A Nanobody Against a YCII-Related Domain: Substitutions at an Arginine-Rich Surface

On one helix of this target sits an arginine that a binder can grip in two ways, by its positive charge and along the length of its side chain. More arginines lie in the loops around it, with a few greasy residues between them. The target is a YCII-related domain-containing protein from Sporidiobolaceae, and the binder is a nanobody, a single antibody domain that makes contact mostly through three loops, CDR1, CDR2 and CDR3.

Target sequence: MLSLARPLARTSGLCLAQPARLSRRFPTSPVLRSFSMSASSAQKHNPWAEQLPKPADQLNSYLASLPDFAEGSKRMSIRPKHLEHAAEGFKLGWIVQAGATFADDSRTQMTGSWFLLREESLEKARARLAQDVYATDGAWDMSRATITPVAIAKH

Starting nanobody: QVQLVESGGGVVQPGRSLRLSCAASGSNFILVSMGWYRQAPGKQRELVASISVSSGNTNYADSVKGRFTISRDNSKNTMYLQMNSLKPEDTAVYYCYADGLGIYSGGPLVLEDYWGQGTQVTVSS

Computed backbone of the complex, before any changes:
Amino acid sequence: MLSLARPLARTSGLCLAQPARLSRRFPTSPVLRSFSMSASSAQKHNPWAEQLPKPADQLNSYLASLPDFAEGSKRMSIRPKHLEHAAEGFKLGWIVQAGATFADDSRTQMTGSWFLLREESLEKARARLAQDVYATDGAWDMSRATITPVAIAKH
Amino acid sequence: QVQLVESGGGVVQPGRSLRLSCAASGSNFILVSMGWYRQAPGKQRELVASISVSSGNTNYADSVKGRFTISRDNSKNTMYLQMNSLKPEDTAVYYCYADGLGIYSGGPLVLEDYWGQGTQVTVSS
Repeated sequence: MLSLARPLARTSGLCLAQPARLSRRFPTSPVLRSFSMSASSAQKHNPWAEQLPKPADQLNSYLASLPDFAEGSKRMSIRPKHLEHAAEGFKLGWIVQAGATFADDSRTQMTGSWFLLREESLEKARARLAQDVYATDGAWDMSRATITPVAIAKH
Repeated sequence: QVQLVESGGGVVQPGRSLRLSCAASGSNFILVSMGWYRQAPGKQRELVASISVSSGNTNYADSVKGRFTISRDNSKNTMYLQMNSLKPEDTAVYYCYADGLGIYSGGPLVLEDYWGQGTQVTVSS
């Protein structure tokens, strides 16, 4: 547990600078600059911004595979919001690591997401993932999701 | 690693056309997808069009279908958005976007998203 907490961490560029803040290359990482006022009224609930129920190192770990709908997935239209929301989860400790899955080794077609996340139970891990904008707005096909309890190896 | 630079924005009258360009430059990366997003004052950023690098498959927002065309020049790593029959509601800052895999000193591929600085399109009489 501890070893993973470290690598987070700090290094994974959880800071927005990567998805959002690296995004300093973005017209701005947080929503604030160019879009100030309307952002507040259009904001979706972020399940990754909720307060942890206990310190992250006291939560269980789960590995999730989250396939997109094979047809009509809305991944691209949702992606900026998803990345913004997930960044908070990395910062708070809900998300240990995450990324995209690809159809093959060419890595030219995203097919879904994978998450290594913290939660109290398998059922709660599924419920939290189901609240992600990718799940609620039509990117992930949650009926094909797999979520497995895991232990993170020390090294 | 990757820099995206948009060009082609400007002020035009309704019904006219503009062509946006986005040049991707840099080294040690593999592009996965590219697209255009826009943000009008007071609104959330929305997808306008996207294109898969490998297949060339395109997607369009319903509001632009039939009027806008996304294309890519593989030899120049440049993406274009042809915007015809422009309407006042198309007024926004248009951002070039890419998902890519960064390659660092023979290390693992790292998924990254890249954004341009934006180019203003204003449609007004």

Residues are numbered sequentially along each chain shown, not by an antibody scheme. The distinctive arginine is the target's R79. In the starting design, the binder's D99 in CDR3 forms a salt bridge with it, and Y97 adds a hydrogen bond. Nearby, the framework residue L47 rests against the target's M76 and S77, while V32, L101 and L111 cover a patch that includes F102, R107 and M110. Every structure here is a computed model, and whether a change helps or hurts binding is likewise a computed prediction that no experiment has checked. Each candidate is compared with the best design so far.

1. The first candidate combines three substitutions: V to I at position 32 in CDR1, and S to A at position 54 and N to S at position 57 in CDR2. V32 touches the target's F102, T108 and M110, S54 lies against T108, and N57 has no steady contact. Computed binding goes up, and this candidate becomes the best design so far. I32 now meets only F102, A54 keeps T108, and S57 still touches nothing steadily. The pose shifts, and L101 loses F102. The contacts thin out rather than grow, so they do not explain the gain, which belongs to the three substitutions together.

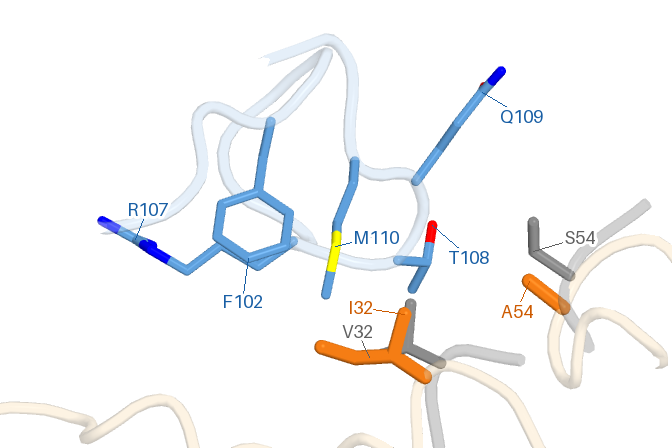
V32I and S54A, with the old side chains in gray, the new ones in orange and the target's F102, R107, T108, Q109 and M110 in blue. These views use one predicted model apiece and draw its polar contacts as dashes; the text goes by what most predictions agree on, which may be fewer bonds.

2. Next come S to F at position 50, A to L at position 54 and D to E at position 99. S50, in CDR2, only grazes M76; A54 sits against T108; D99 holds R79 by a salt bridge and also contacts M110. The candidate is predicted to bind far worse, and the best design so far stays. The model gives no reliable placement, so no new contacts can be read. Glutamate keeps the negative charge but is longer than aspartate, which may suit R79 less well, though the two bulkier CDR2 residues could equally be to blame.

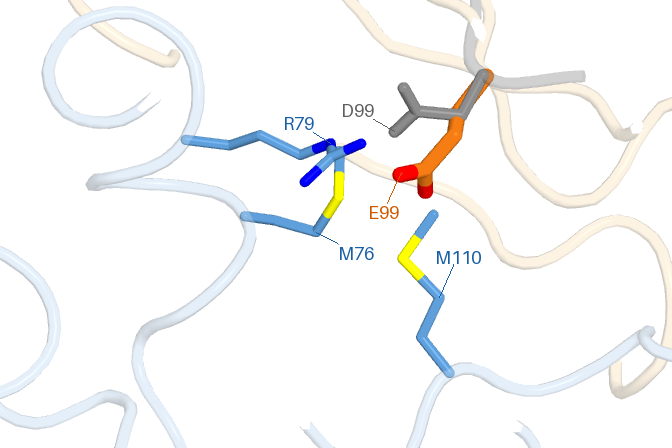
D99E laid onto the earlier design's pose, with the target's M76, R79 and M110.

3. This candidate takes S to R at position 50, L to I at position 101 and L to F at position 111. S50 has its light touch on M76, L101 packs against R107, and L111 covers A100 and M110. Computed binding goes down by a large margin, and the candidate is set aside. Again the model cannot settle on a trustworthy pose. One possible reason is that R50 adds positive charge to a surface already rich in arginine, but the two CDR3 changes cannot be separated from it.

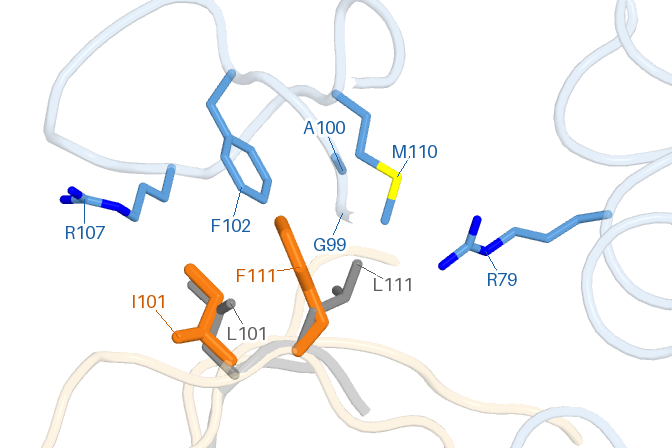
L111F and L101I laid onto the earlier design's pose, with the target's R79, G99, A100, F102, R107 and M110.

4. Two substitutions follow: I to L at position 32 and S to T at position 50. I32 rests on F102, and S50 brushes M76. This pair is predicted to bind far worse, so the best design so far is unchanged. The binder's placement becomes too uncertain to describe. Leucine is as greasy as isoleucine and the same size, so if position 32 matters here, the cause is more likely shape than polarity.

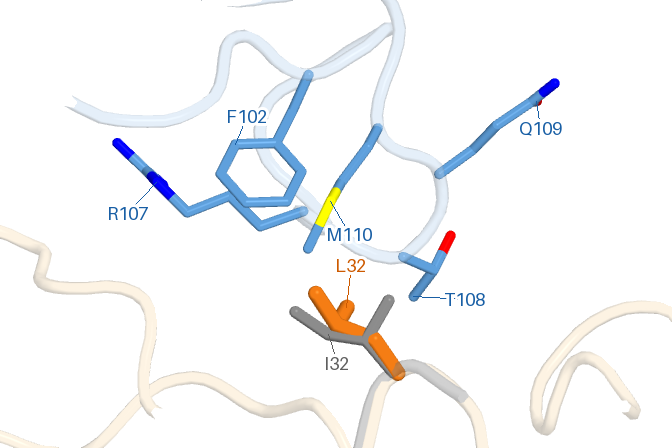
I32L laid onto the earlier design's pose, with the target's F102, R107, T108, Q109 and M110.

5. The same two positions change again, with I to K at position 32 and S to W at position 50. The residues replaced are the one resting on F102 and the one near M76. Once more computed binding drops sharply, and the candidate is not kept. No dependable pose emerges. Lysine puts a positive charge where a greasy side chain met an aromatic ring, a likely handicap, although the large tryptophan may share the blame.

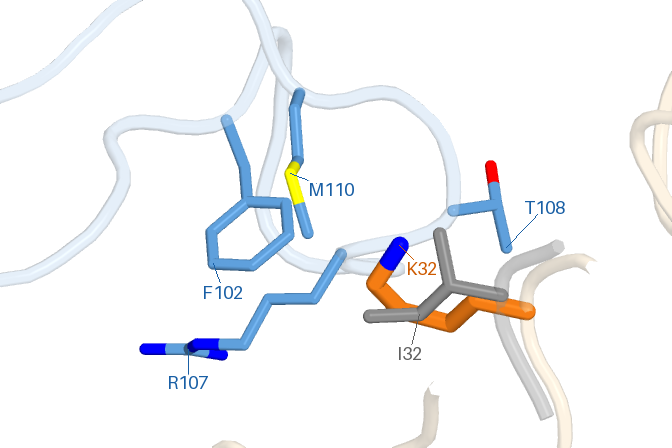
I32K laid onto the earlier design's pose, with the target's F102, R107, T108 and M110.

6. Here S becomes T at position 52 in CDR2, and G becomes T at position 100 in CDR3. Neither original residue has a steady contact with the target. The candidate is predicted to bind better and is carried forward as the best design so far. The pose shifts, and T52 now lightly touches T108 and Q109, while T100 still contacts nothing steadily. Threonine's slightly larger side chain may help position 52 reach the target, but the share due to position 100 is unknown.

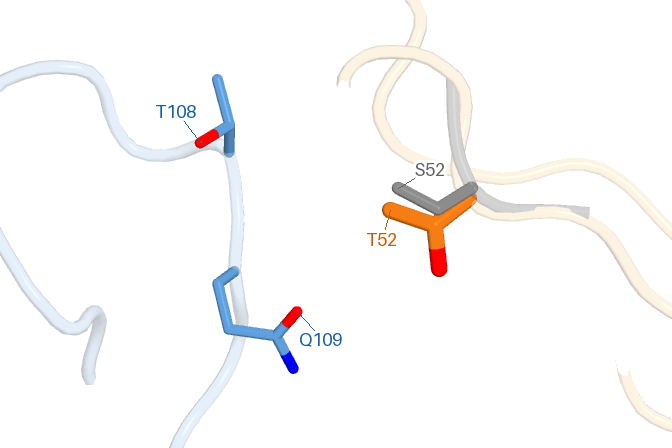
S52T, with the old binder laid onto the new pose and the target's T108 and Q109.

7. The next candidate has S to F at position 33 in CDR1 and Y to E at position 104 in CDR3. S33 makes slight contact with M76, and Y104 hydrogen-bonds to R21. Computed binding goes down, and the best design so far stands. F33 does gain a fuller contact with M76, and L109 picks up R107 as the pose shifts, but E104 has no steady partner. The lost hydrogen bond to R21 may outweigh those gains.

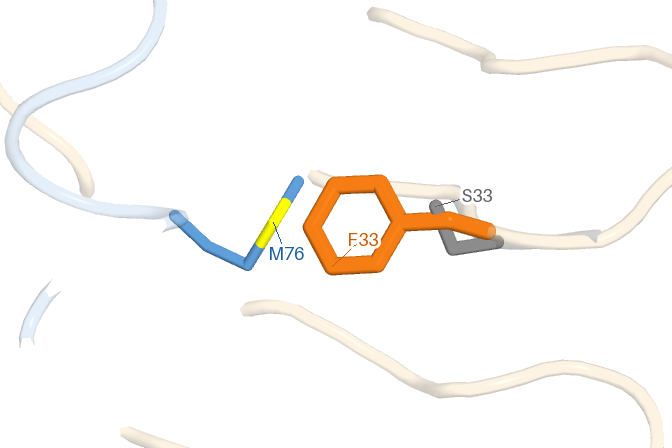
S33F, with the old binder laid onto the new pose and the target's M76.

8. S to G at position 33 is paired with N to F at position 59 in CDR2. Both original residues lie at the edge of M76, touching it only faintly. The prediction is much worse binding, and neither substitution is retained. The modelled placement cannot be trusted, so the contacts offer no explanation. Phenylalanine is far larger and less polar than asparagine and may fit poorly, but the loss of the serine side chain is not ruled out.

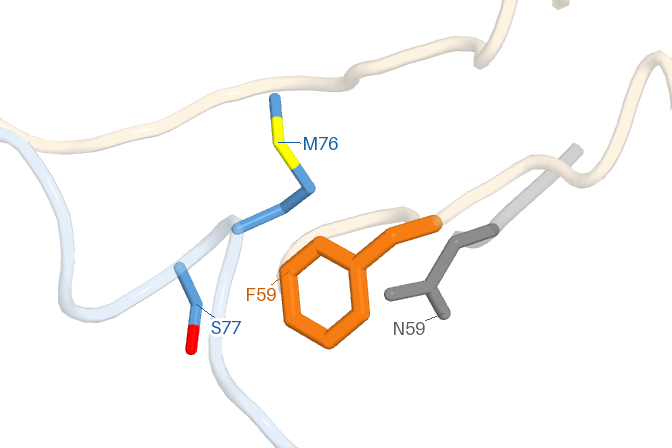
N59F, with the target's M76 and S77.

9. Three substitutions come together: T to P at position 52, D to N at position 113 and Y to L at position 114. T52 lightly touches T108 and Q109. D113 makes a hydrogen bond to R25 through its backbone and packs on L83, while Y114 hydrogen-bonds to R24 and lies against R24 and R25. This candidate is predicted to bind worse and goes no further. P52 and L114 have no steady contacts, and N113 keeps only L83. The shifted pose gains a hydrogen bond from Q44 to K81 and packing of L109 on R107. Leucine's side chain cannot hydrogen-bond, which may explain part of the loss.

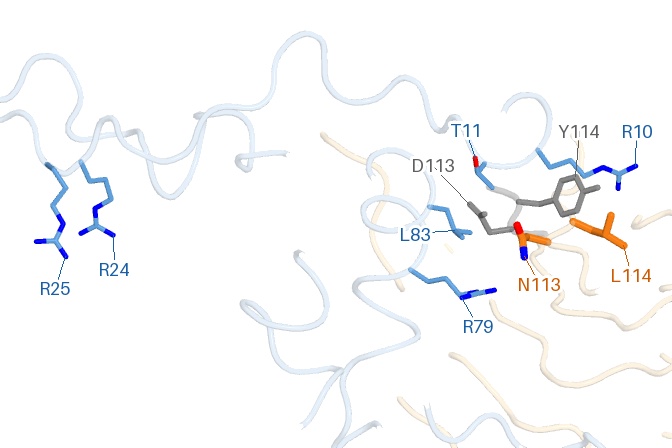
D113N and Y114L, with the target's R10, T11, R24, R25, R79 and L83.

10. Now D becomes Y at position 99 and Y becomes F at position 104. D99 has its salt bridge with R79 and its packing on R79 and M110; Y104 has its hydrogen bond to R21. Computed binding falls steeply, leaving the best design so far in place. Y99 still packs on R79 and M110 and hydrogen-bonds to R79, but F104 has no steady contact, and the binder adopts a different pose. Tyrosine offers no negative charge to match the arginine, a plausible weakness, though the change at 104 may contribute.

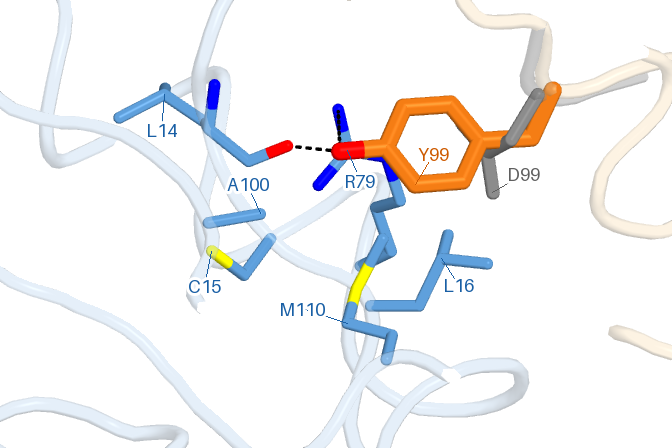
D99Y, with the old binder laid onto the new pose and the target's L14, C15, L16, R79, A100 and M110.

11. This candidate joins I to L at position 32, L to N at position 101 and Y to F at position 114. The original residues contact F102, R107 and the R24 and R25 pair, respectively, with Y114 also hydrogen-bonding to R24. It is predicted to bind far worse and is dropped. No clear pose remains to show which contacts survive. Phenylalanine keeps tyrosine's ring but lacks its hydroxyl, so the hydrogen bond to R24 could not be kept by that side chain; the other two changes may matter as much.

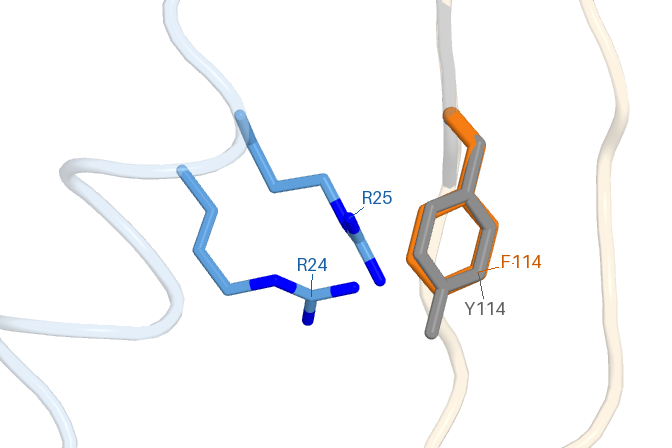
Y114F laid onto the earlier design's pose, with the target's R24 and R25.

12. S to K at position 50 accompanies L to M at position 111. S50 barely reaches M76, and L111 packs on A100 and M110. Computed binding again goes down heavily, so the best design so far holds. The model does not commit to a placement. Methionine is still greasy, which makes the added positive charge of K50 the more obvious suspect, but the pair was not separated.

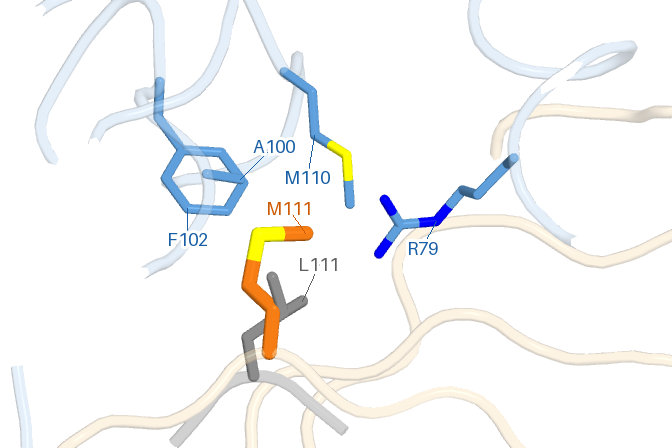
L111M laid onto the earlier design's pose, with the target's R79, A100, F102 and M110.

13. Two neighbors of the arginine-rich loop change: E to Q at position 112 and Y to E at position 114. E112 forms a salt bridge with R21, and Y114 has its hydrogen bond to R24 and its packing on R24 and R25. The candidate is predicted to bind worse and is not adopted. Neither Q112 nor E114 finds a steady contact, and in the shifted pose D99 no longer packs on R79. Neutral glutamine cannot form the salt bridge that glutamate made, a likely part of the cost.

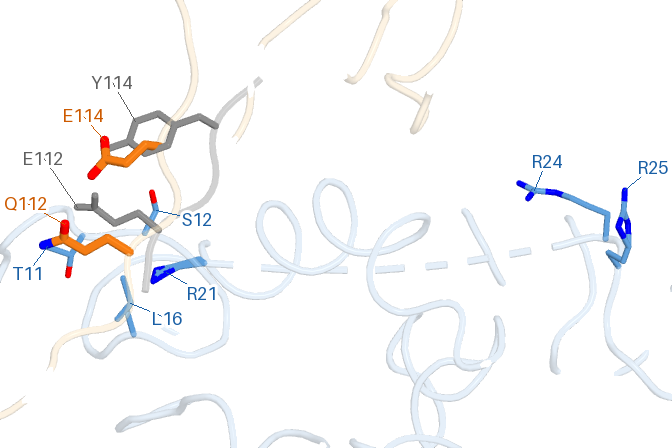
E112Q and Y114E, with the target's T11, S12, L16, R21, R24 and R25.

14. In CDR1, I becomes T at position 30 and I becomes V at position 32. I30 has no steady contact, while I32 packs on F102. Computed binding goes up, and this becomes the best design so far. T30 still touches nothing steadily, and V32 now meets M110 instead of F102. With the pose shifted, L101 packs on F102 and L109 on R107. The smaller valine may leave L101 room to reach F102, though the part played by T30 is unclear.

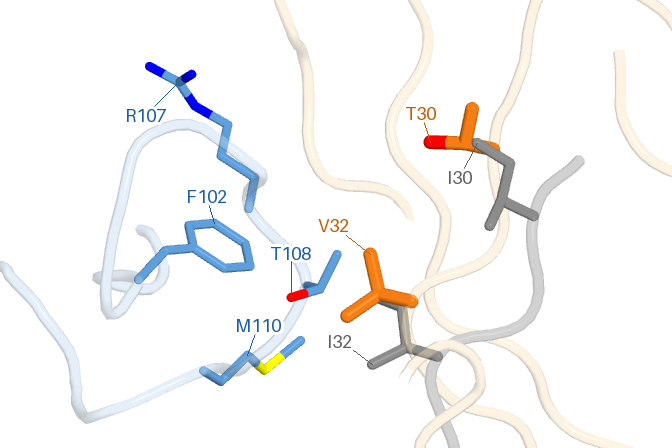
I32V and I30T, with the target's F102, R107, T108 and M110.

15. The last candidate places Y at position 50 in place of S and Y at position 113 in place of D. S50 now packs on M76, and D113 has a salt bridge with R25 as well as contact with L83. Predicted binding is essentially unchanged, so the best design so far is kept. Y50 still packs on M76 and Y113 on L83, but the salt bridge is gone. The pose shifts, and V32 loses M110, D99 its packing on R79, and L101 F102. Those losses would suggest a decline, so the contacts do not explain the level result.

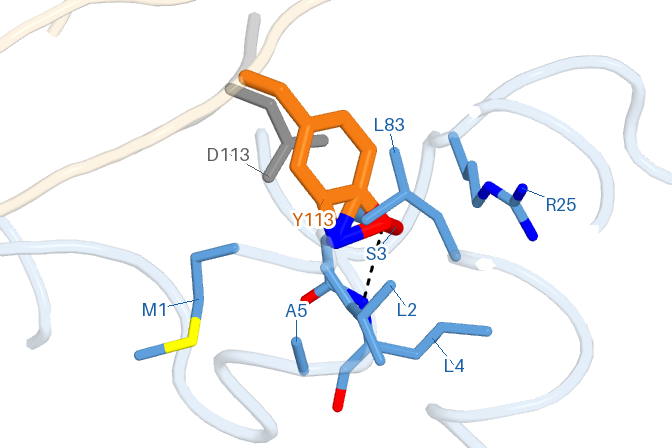
D113Y, with the target's M1, L2, S3, L4, A5, R25 and L83.

The overall best is therefore the candidate from trial 14, which differs from the start by I30T, S52T, S54A, N57S and G100T. It is predicted to bind far better than the starting design, with moderate confidence in the modelled interface.

Final nanobody: QVQLVESGGGVVQPGRSLRLSCAASGSNFTLVSMGWYRQAPGKQRELVASITVASGSTNYADSVKGRFTISRDNSKNTMYLQMNSLKPEDTAVYYCYADTLGIYSGGPLVLEDYWGQGTQVTVSS

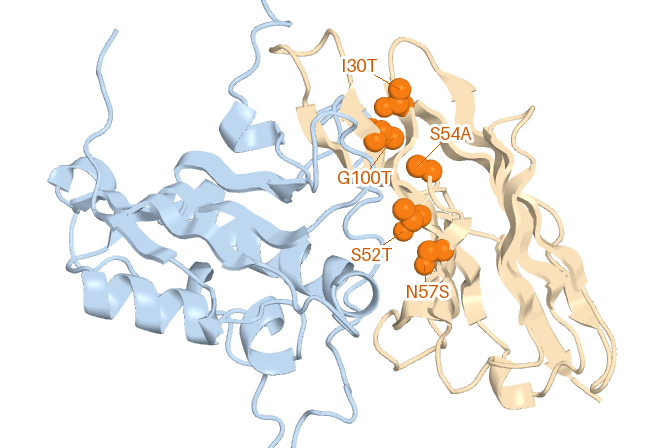
The whole final complex, with the target in pale blue, the binder in pale orange and the side chains that differ from the start as orange spheres.

What this target wants from a binder

The predictions favor negative charge and hydrogen bonding where the target shows its arginines. Aspartate at position 99, facing R79, is the clearest case: glutamate and tyrosine both appear only in much weaker candidates, though always with other changes. Tyrosines at 104 and 114 and glutamate at 112 look worth keeping for R21 and R24, since every replacement tried there came with a predicted loss. Aspartate at 113 can pair with R25, but tyrosine there, alongside Y50, cost nothing overall.

The greasy patch around F102 and M110 calls for fitted side chains. Position 32 accepts valine or isoleucine in the better candidates, while leucine and lysine occur only in much weaker ones. Leucines at 101 and 111 are best left alone on this evidence. In CDR2, alanine at 54 and threonine at 52 both belong to improved candidates.

Position 50, beside M76, needs caution. Phenylalanine, arginine, threonine, tryptophan and lysine all came with large predicted losses, yet tyrosine was tolerated, so size alone is not the rule. It seems wise to avoid adding positive charge near these arginines, especially as the binder's own R45 already sits close to R24. Because substitutions were nearly always tested together, these remain preferences to test one at a time.